A tryptophan on a loop of methanethiol oxidase from Caenorhabditis japonica marks the site we are studying, and our starting nanobody gathers side chains from CDR1 and CDR3 around its ring. The structures and binding effects that follow are all computed, and none has been measured.

Target: MISTEWGSPNHIKEGFNPGHIAEKLYGNSVHIFDWEQKKHLQTIDLPMPQGALPLEVRYLHEPTSENAFVGCAFGSSIFRIHPDPQNPDKQTATLVAEIPSLKVTGWALPEMPALITDILISMDDRFLYVSCWLHGDIRQYDISDPAHPKLHSRVYVGGSV

Starting binder: QVQLQESGGGLVQAGGSLRLSCAASGIIFGLNVWAWYRQTPGKQRERIAIILTPGRAFYVDSVKGRFTISRDDAKNTMYLQMNSLIPEDTAVYYCNLSIKDRGVYRDFWGRGTQVTVSS

Here is the predicted structure of the unmutated complex.
Amino acid sequence: MISTEWGSPNHIKEGFNPGHIAEKLYGNSVHIFDWEQKKHLQTIDLPMPQGALPLEVRYLHEPTSENAFVGCAFGSSIFRIHPDPQNPDKQTATLVAEIPSLKVTGWALPEMPALITDILISMDDRFLYVSCWLHGDIRQYDISDPAHPKLHSRVYVGGSV
Amino acid sequence: QVQLQESGGGLVQAGGSLRLSCAASGIIFGLNVWAWYRQTPGKQRERIAIILTPGRAFYVDSVKGRFTISRDDAKNTMYLQMNSLIPEDTAVYYCNLSIKDRGVYRDFWGRGTQVTVSS
Repeated sequence: MISTEWGSPNHIKEGFNPGHIAEKLYGNSVHIFDWEQKKHLQTIDLPMPQGALPLEVRYLHEPTSENAFVGCAFGSSIFRIHPDPQNPDKQTATLVAEIPSLKVTGWALPEMPALITDILISMDDRFLYVSCWLHGDIRQYDISDPAHPKLHSRVYVGGSV
Repeated sequence: QVQLQESGGGLVQAGGSLRLSCAASGIIFGLNVWAWYRQTPGKQRERIAIILTPGRAFYVDSVKGRFTISRDDAKNTMYLQMNSLIPEDTAVYYCNLSIKDRGVYRDFWGRGTQVTVSS
């Protein structure tokens, strides 16, 4: 099981413990657990700046697939988590999408990042949907080849949260 | 439940300064983004500054270089330092806190504070 420092799968009644958020807002690590054995297996440090603040992990629905995607909020990027070709019993992360900052009309520099807040995978494992909180759009990537997501469409839903 | 309370508004002469504060009551969970908005009568409320982290802030052109947004997470408080004020800055200023926590999206607003800049 893959977990981010932000989004542990084992919590949520109040959201998280009191000190959790401030110290993890700048994290760049993904942690792999065997939750049945309660055993930490691996830490993957994502390259910076693209790996800044991994928030959401989604697995492909196909049971035999060995692919997951991680959305990085402050890095505005998507990583694929998959078996390491050099070490098949370990996982590795590959950058597969990077959403450029945009000049927003009326806003001063620096350019505004996308700020990825959520990702979702379609039930047929064909599409990855990425919400960009500050840009105000949802991006749809064709992930029929999970190693090479292709931007398929964008829907502009507003310029704010 | 989070509630926001602005303070620091008032009347000031052109060229003067004000500092607005917005304090949040309650516990803030999740990814959170603070913003200042302002609204003049008959116009839509506009977002003028956003702060993601203490070092990552963004401004509209009309206030860049004059206004500084900051946040103090230990106090759950956001600030807007407003310098070199001009009459066009006259508006009601609103505090906004947006929270994303595990797919739950929540948006909180203060009641607003009036800023009036006289010539």

That tryptophan is target W133. Another, target W107, meets the binder's CDR2 and framework. Numbering runs sequentially along each chain, without an antibody scheme. Every mutation is in the binder, and each round is judged against the best design so far.

Round 1 is G30D+P54E. G30 in CDR1 grazes target W6 and F16, while P54 in CDR2 has no lasting contact. Per the model, the pair probably impairs recognition of the target. No reliable pose emerges. Glycine and proline both influence loop shape, but we cannot assign the loss to either.

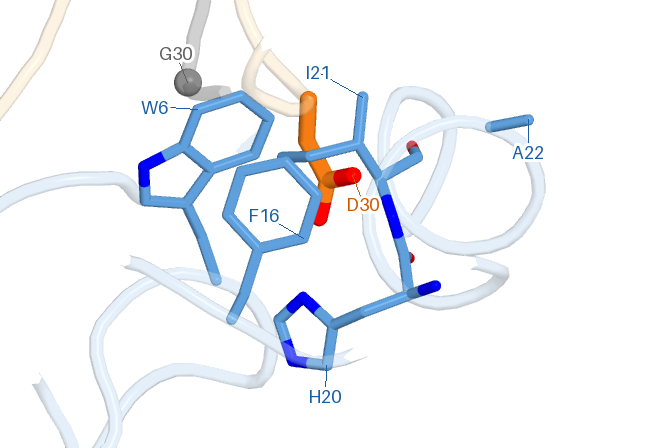
G30D, overlaid on the earlier pose near target W6, F16 and H20, with the old residue gray, the new one orange and the target blue. Here and below, any dashes link polar atoms that lie close in one sampled model; a bond that most other predictions lack is treated as absent in the text.

Round 2 changes that same proline alone, with P54T. Provided P54T is present, the binder's hold is predicted to loosen greatly. The bound arrangement becomes uncertain, perhaps because proline's restricted backbone helps position its CDR2 neighbors.

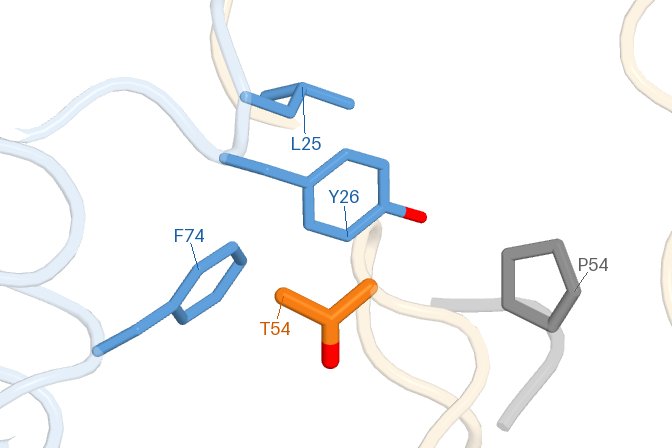
P54T, overlaid on the earlier pose near target L25, Y26 and F74.

Round 3, Y105S, replaces a CDR3 ring that rests against target W133. If we introduce it, we expect looser binding. The model cannot place this variant with confidence. Serine is plausibly too small to cover the tryptophan as tyrosine does.

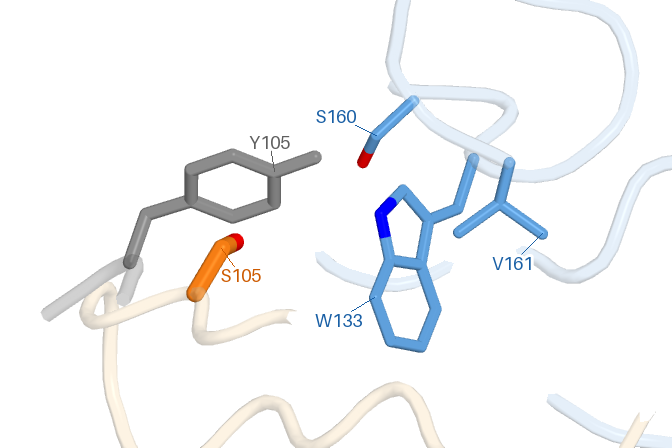
Y105S with target W133, S160 and V161.

Round 4 is K100Y+Y105D. K100 in CDR3 lies against target T117, D118 and W133, and Y105 against W133. The change greatly helps predicted binding, and we carry both mutations forward. Y100 keeps the lysine's partners, reaches target L55 and hydrogen bonds to target E56, while D105 still touches W133. A ring with a polar tip seems suited to this partly greasy, partly acidic surface, though this round does not separate the mutations.

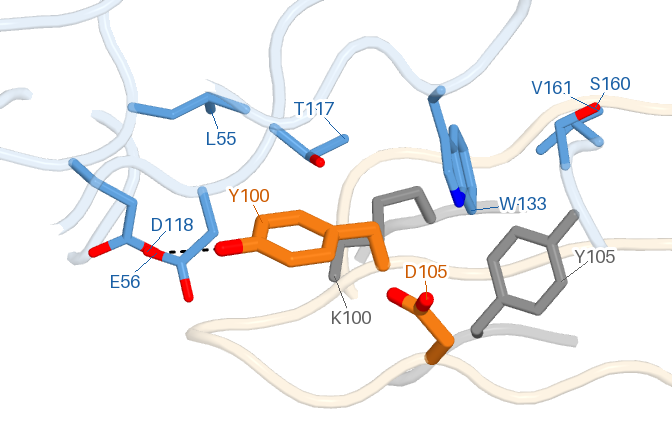
K100Y+Y105D with target L55, E56, T117, D118 and W133.

Round 5 is F29R, in CDR1. F29 touches target E14 and G15 in the starting design but by now has no stable partner. Per the model, F29R probably enhances recognition, so we keep it. Arginine finds no stable partner either, and the contacts leave the gain unexplained.

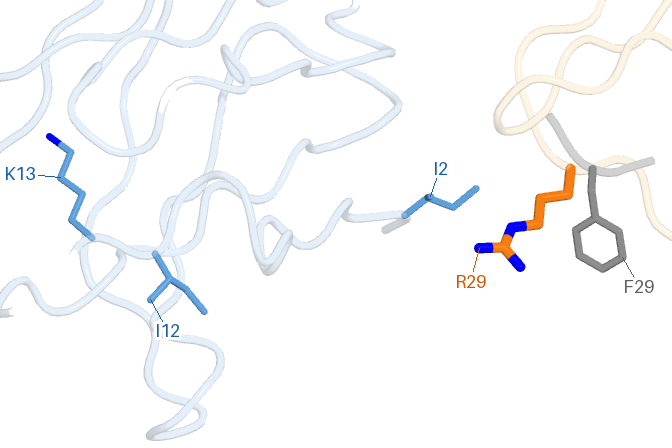
F29R with target I2, I12 and K13.

Round 6, L31V, shortens a CDR1 side chain nestled among target L55, F74, L115 and W133. With valine present, the modelled hold loosens. Of those partners it retains only L55, and a new contact between binder D61 and target A108 does not compensate. Leucine's reach probably matters in this hydrophobic cluster.

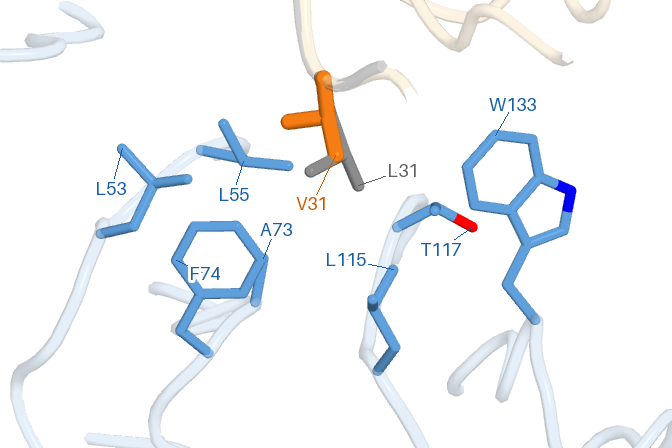
L31V with target L55, F74, L115 and W133.

Round 7 is Y59E, at a CDR2 residue whose backbone hydrogen bonds to that of target A108. If we introduce it, the model shows much looser binding. The backbone bond survives, but binder F58 loses target M112 and binder K64 loses its bond to target L109. Binder R56 and D61 gain contacts with target F74 and G106, respectively. Tyrosine may support its neighbors in a way that charged glutamate cannot.

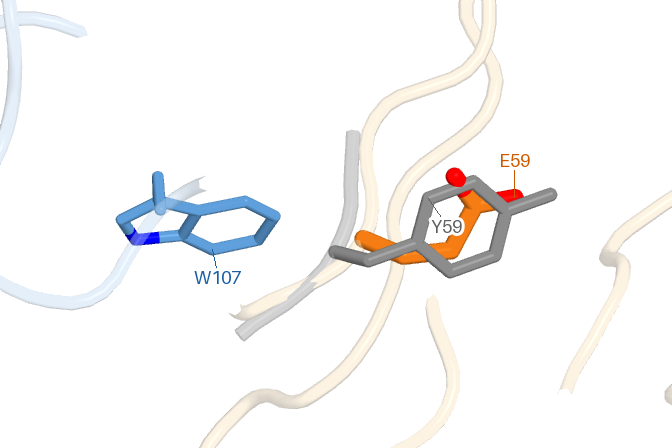
Y59E with target W107.

Round 8, I99W, enlarges a CDR3 residue that only brushes target W133. The change badly hurts predicted binding. No dependable pose remains, and the bulky indole may crowd the loop out of shape.

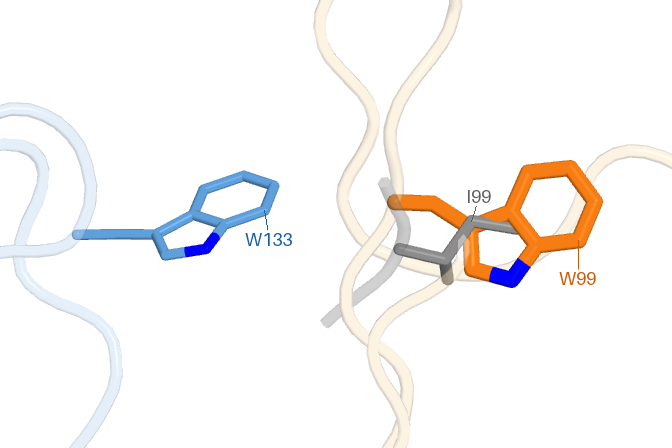
I99W with target W133.

Round 9 is F58S+D105F. F58 in CDR2 sits against target W107, P110, M112 and P113, and D105 against target W133. Per the model, the pair probably impairs recognition severely. The variant has no convincing pose. Stripping a ring from that nonpolar patch is a plausible cause, but neither mutation is tested alone.

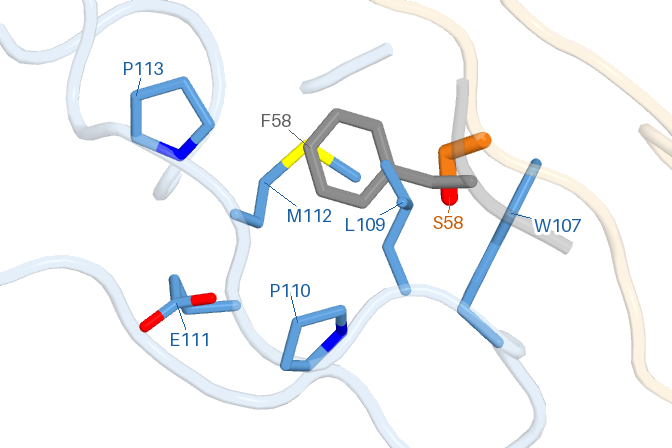
F58S with target W107, P110, M112 and P113.

Round 10, R102G, removes a CDR3 side chain in glancing contact with target E56. Provided glycine is present, the hold is expected to loosen. The faint contact persists, so contacts offer little explanation. Lost charge attraction or a floppier loop could be responsible.

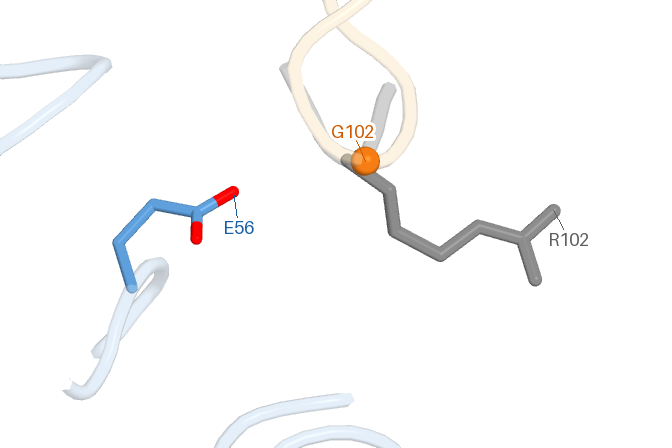
R102G with target E56.

Round 11, I99V, trims the isoleucine at the edge of target W133. If we introduce it, we see steady binding in the model, and I99 stays. Valine brushes the same ring. This position appears to accept a compact, branched side chain more readily than a bulky one.

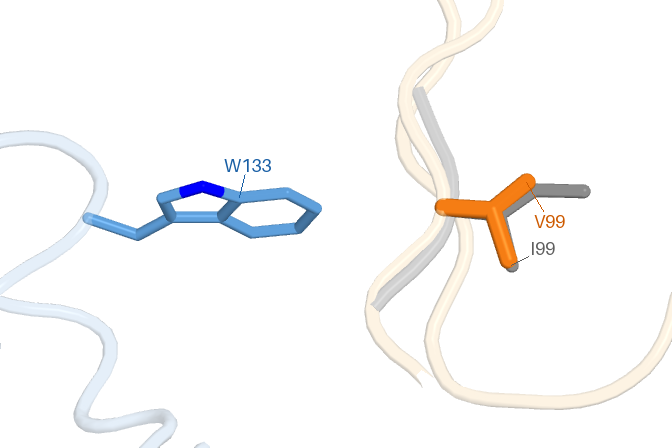
I99V with target W133.

Round 12 is L52F, where the CDR2 leucine leans on target L134. The change hurts computed binding substantially. The binder can no longer be placed reliably. Both side chains are hydrophobic, so the likely problem is the ring's size and shape.

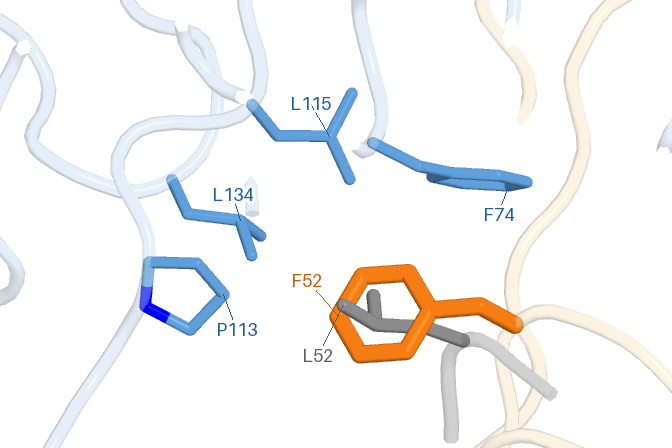
L52F with target F74, P113, L115 and L134.

Round 13, R29Y, replaces the arginine that lacks a regular target partner. Per the model, it probably leaves recognition intact, and we retain R29. Tyrosine also makes no lasting contact. Since it does about as well, positive charge is unlikely to explain round 5.

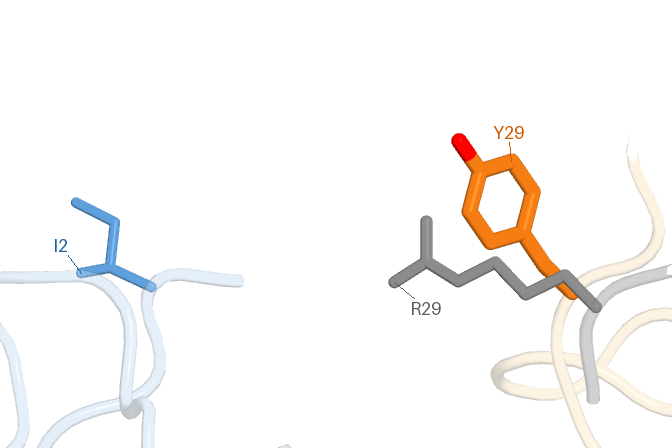
R29Y with target I2.

Round 14 is G30N+Y100Q. G30 now skims target L25, while Y100 contacts target L55, E56, T117, D118 and W133. With both mutations present, the predicted hold loosens sharply. N30 has no stable partner. Q100 touches W133 and hydrogen bonds to T117 but gives up the rest, and binder L31 loses target L115. New hydrogen bonds from binder R56 to target F74 and binder D105 to target W133 do not offset this. The missing ring may be the cause, although losing glycine could contribute.

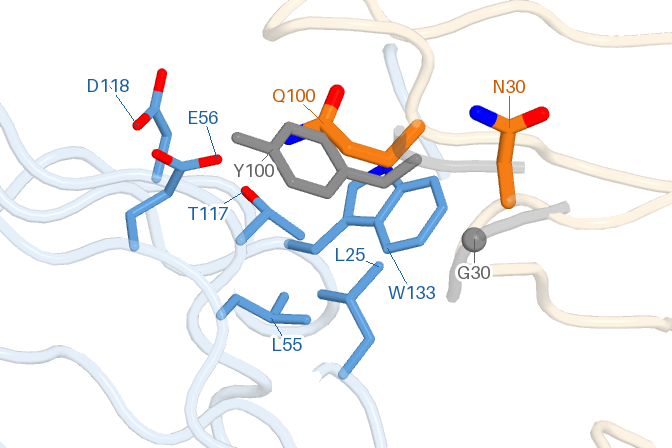
G30N+Y100Q with target L25, L55, E56, T117, D118 and W133.

Round 15, Y100F+D105M, removes the hydroxyl of the tyrosine bonded to target E56 and replaces the aspartate beside target W133. If we introduce the pair, we expect steady binding, so neither is adopted. F100 contacts only target T117 and W133, and M105 has no lasting contact. Binder L31 loses target L115 and W133, while binder R56 gains a bond to target F74. The result suggests that the bond to E56 is dispensable when a ring remains, though the mutations could be offsetting each other.

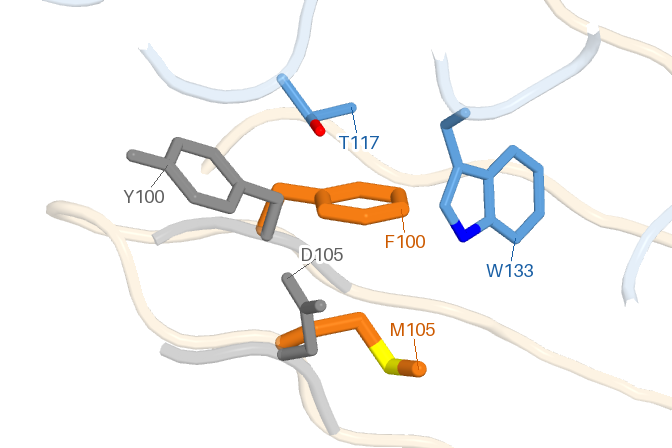
Y100F+D105M with target T117 and W133, the earlier binder overlaid on the new pose.

Round 16 is G103R, at a CDR3 glycine lightly touching target E56 and D118. The change greatly hurts predicted binding. Arginine forms a salt bridge with E56 but also presses against the positively charged target R58, and binder D61 gains contact with target G106. Repulsion, or the loss of glycine's backbone freedom, may outweigh the salt bridge.

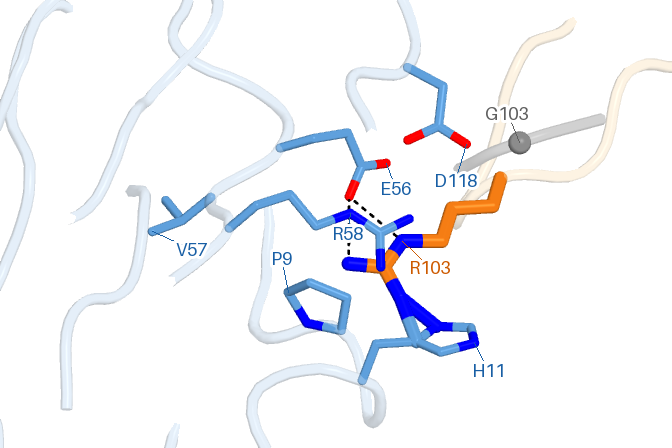
G103R with target E56, R58 and D118.

Round 17, D105Y, returns the aspartate on target W133 to its original tyrosine. Per the model, this probably enhances recognition, and we keep it. Y105 lies against target W133 and T117 and hydrogen bonds to T117, while binder R56 bonds to the backbone of target F74. As round 3 suggests, a broad ring seems to serve here better than a short polar side chain.

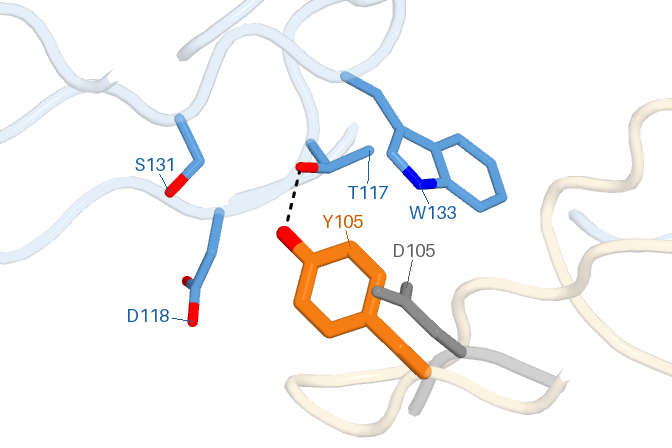
D105Y with target T117, D118, S131 and W133.

Round 18, R29K, exchanges the unpartnered arginine for another positive residue. With lysine present, the binder's grip is predicted to hold, and R29 stays. Lysine likewise has no regular contact, consistent with a position outside the interface.

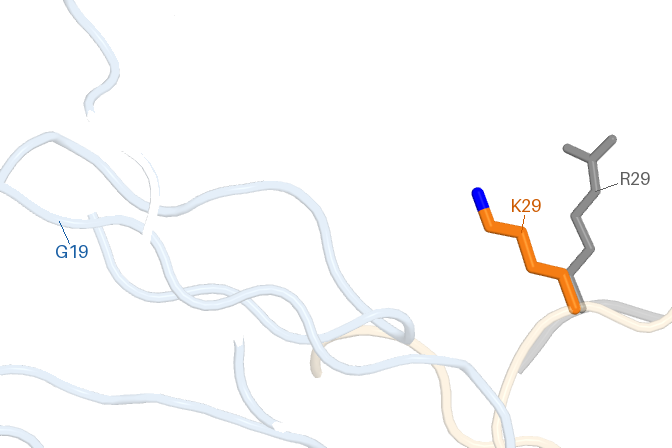
R29K with target G19.

The best design overall comes from round 17 and is predicted to bind far better than the start, with a confidently modelled interface. Because position 105 reverts, its net mutations are F29R+K100Y.

Final binder: QVQLQESGGGLVQAGGSLRLSCAASGIIRGLNVWAWYRQTPGKQRERIAIILTPGRAFYVDSVKGRFTISRDDAKNTMYLQMNSLIPEDTAVYYCNLSIYDRGVYRDFWGRGTQVTVSS

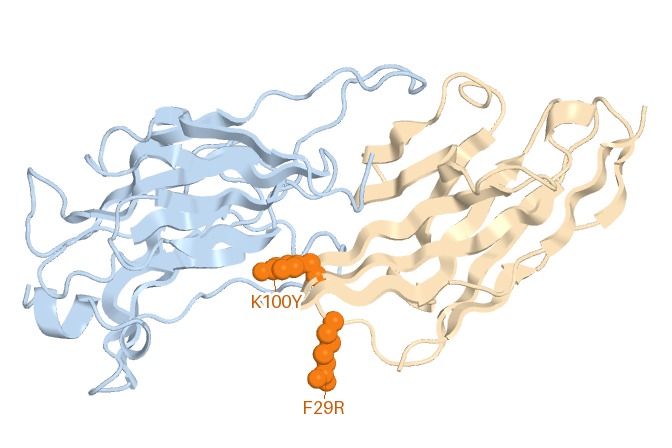
The final complex, with the target pale blue, the binder pale orange and the side chains of F29R+K100Y as orange spheres.

What does this target want from a binder? Around target W133, the predictions favor leucine's reach at binder position 31 and aromatic rings at 100 and 105, with tyrosines there also bonding to target E56 and T117. On the target's W107 loop, they favor keeping binder F58 for nonpolar packing and Y59 beside it, while the modelled interface also uses hydrogen bonds from binder Y59, D61 and K64 to the target backbone. Against target L134, they prefer leucine to phenylalanine at binder position 52.

The predictions also favor preserving binder P54, R102 and G103, despite their scant contact. Binder position 29 accepts arginine, lysine or tyrosine, and 99 accepts isoleucine or valine. What they disfavor in the binder is extra bulk at 52 or 99, shorter side chains at 31, small polar ones at 105, glutamate at 59, and arginine at 103 beside target R58.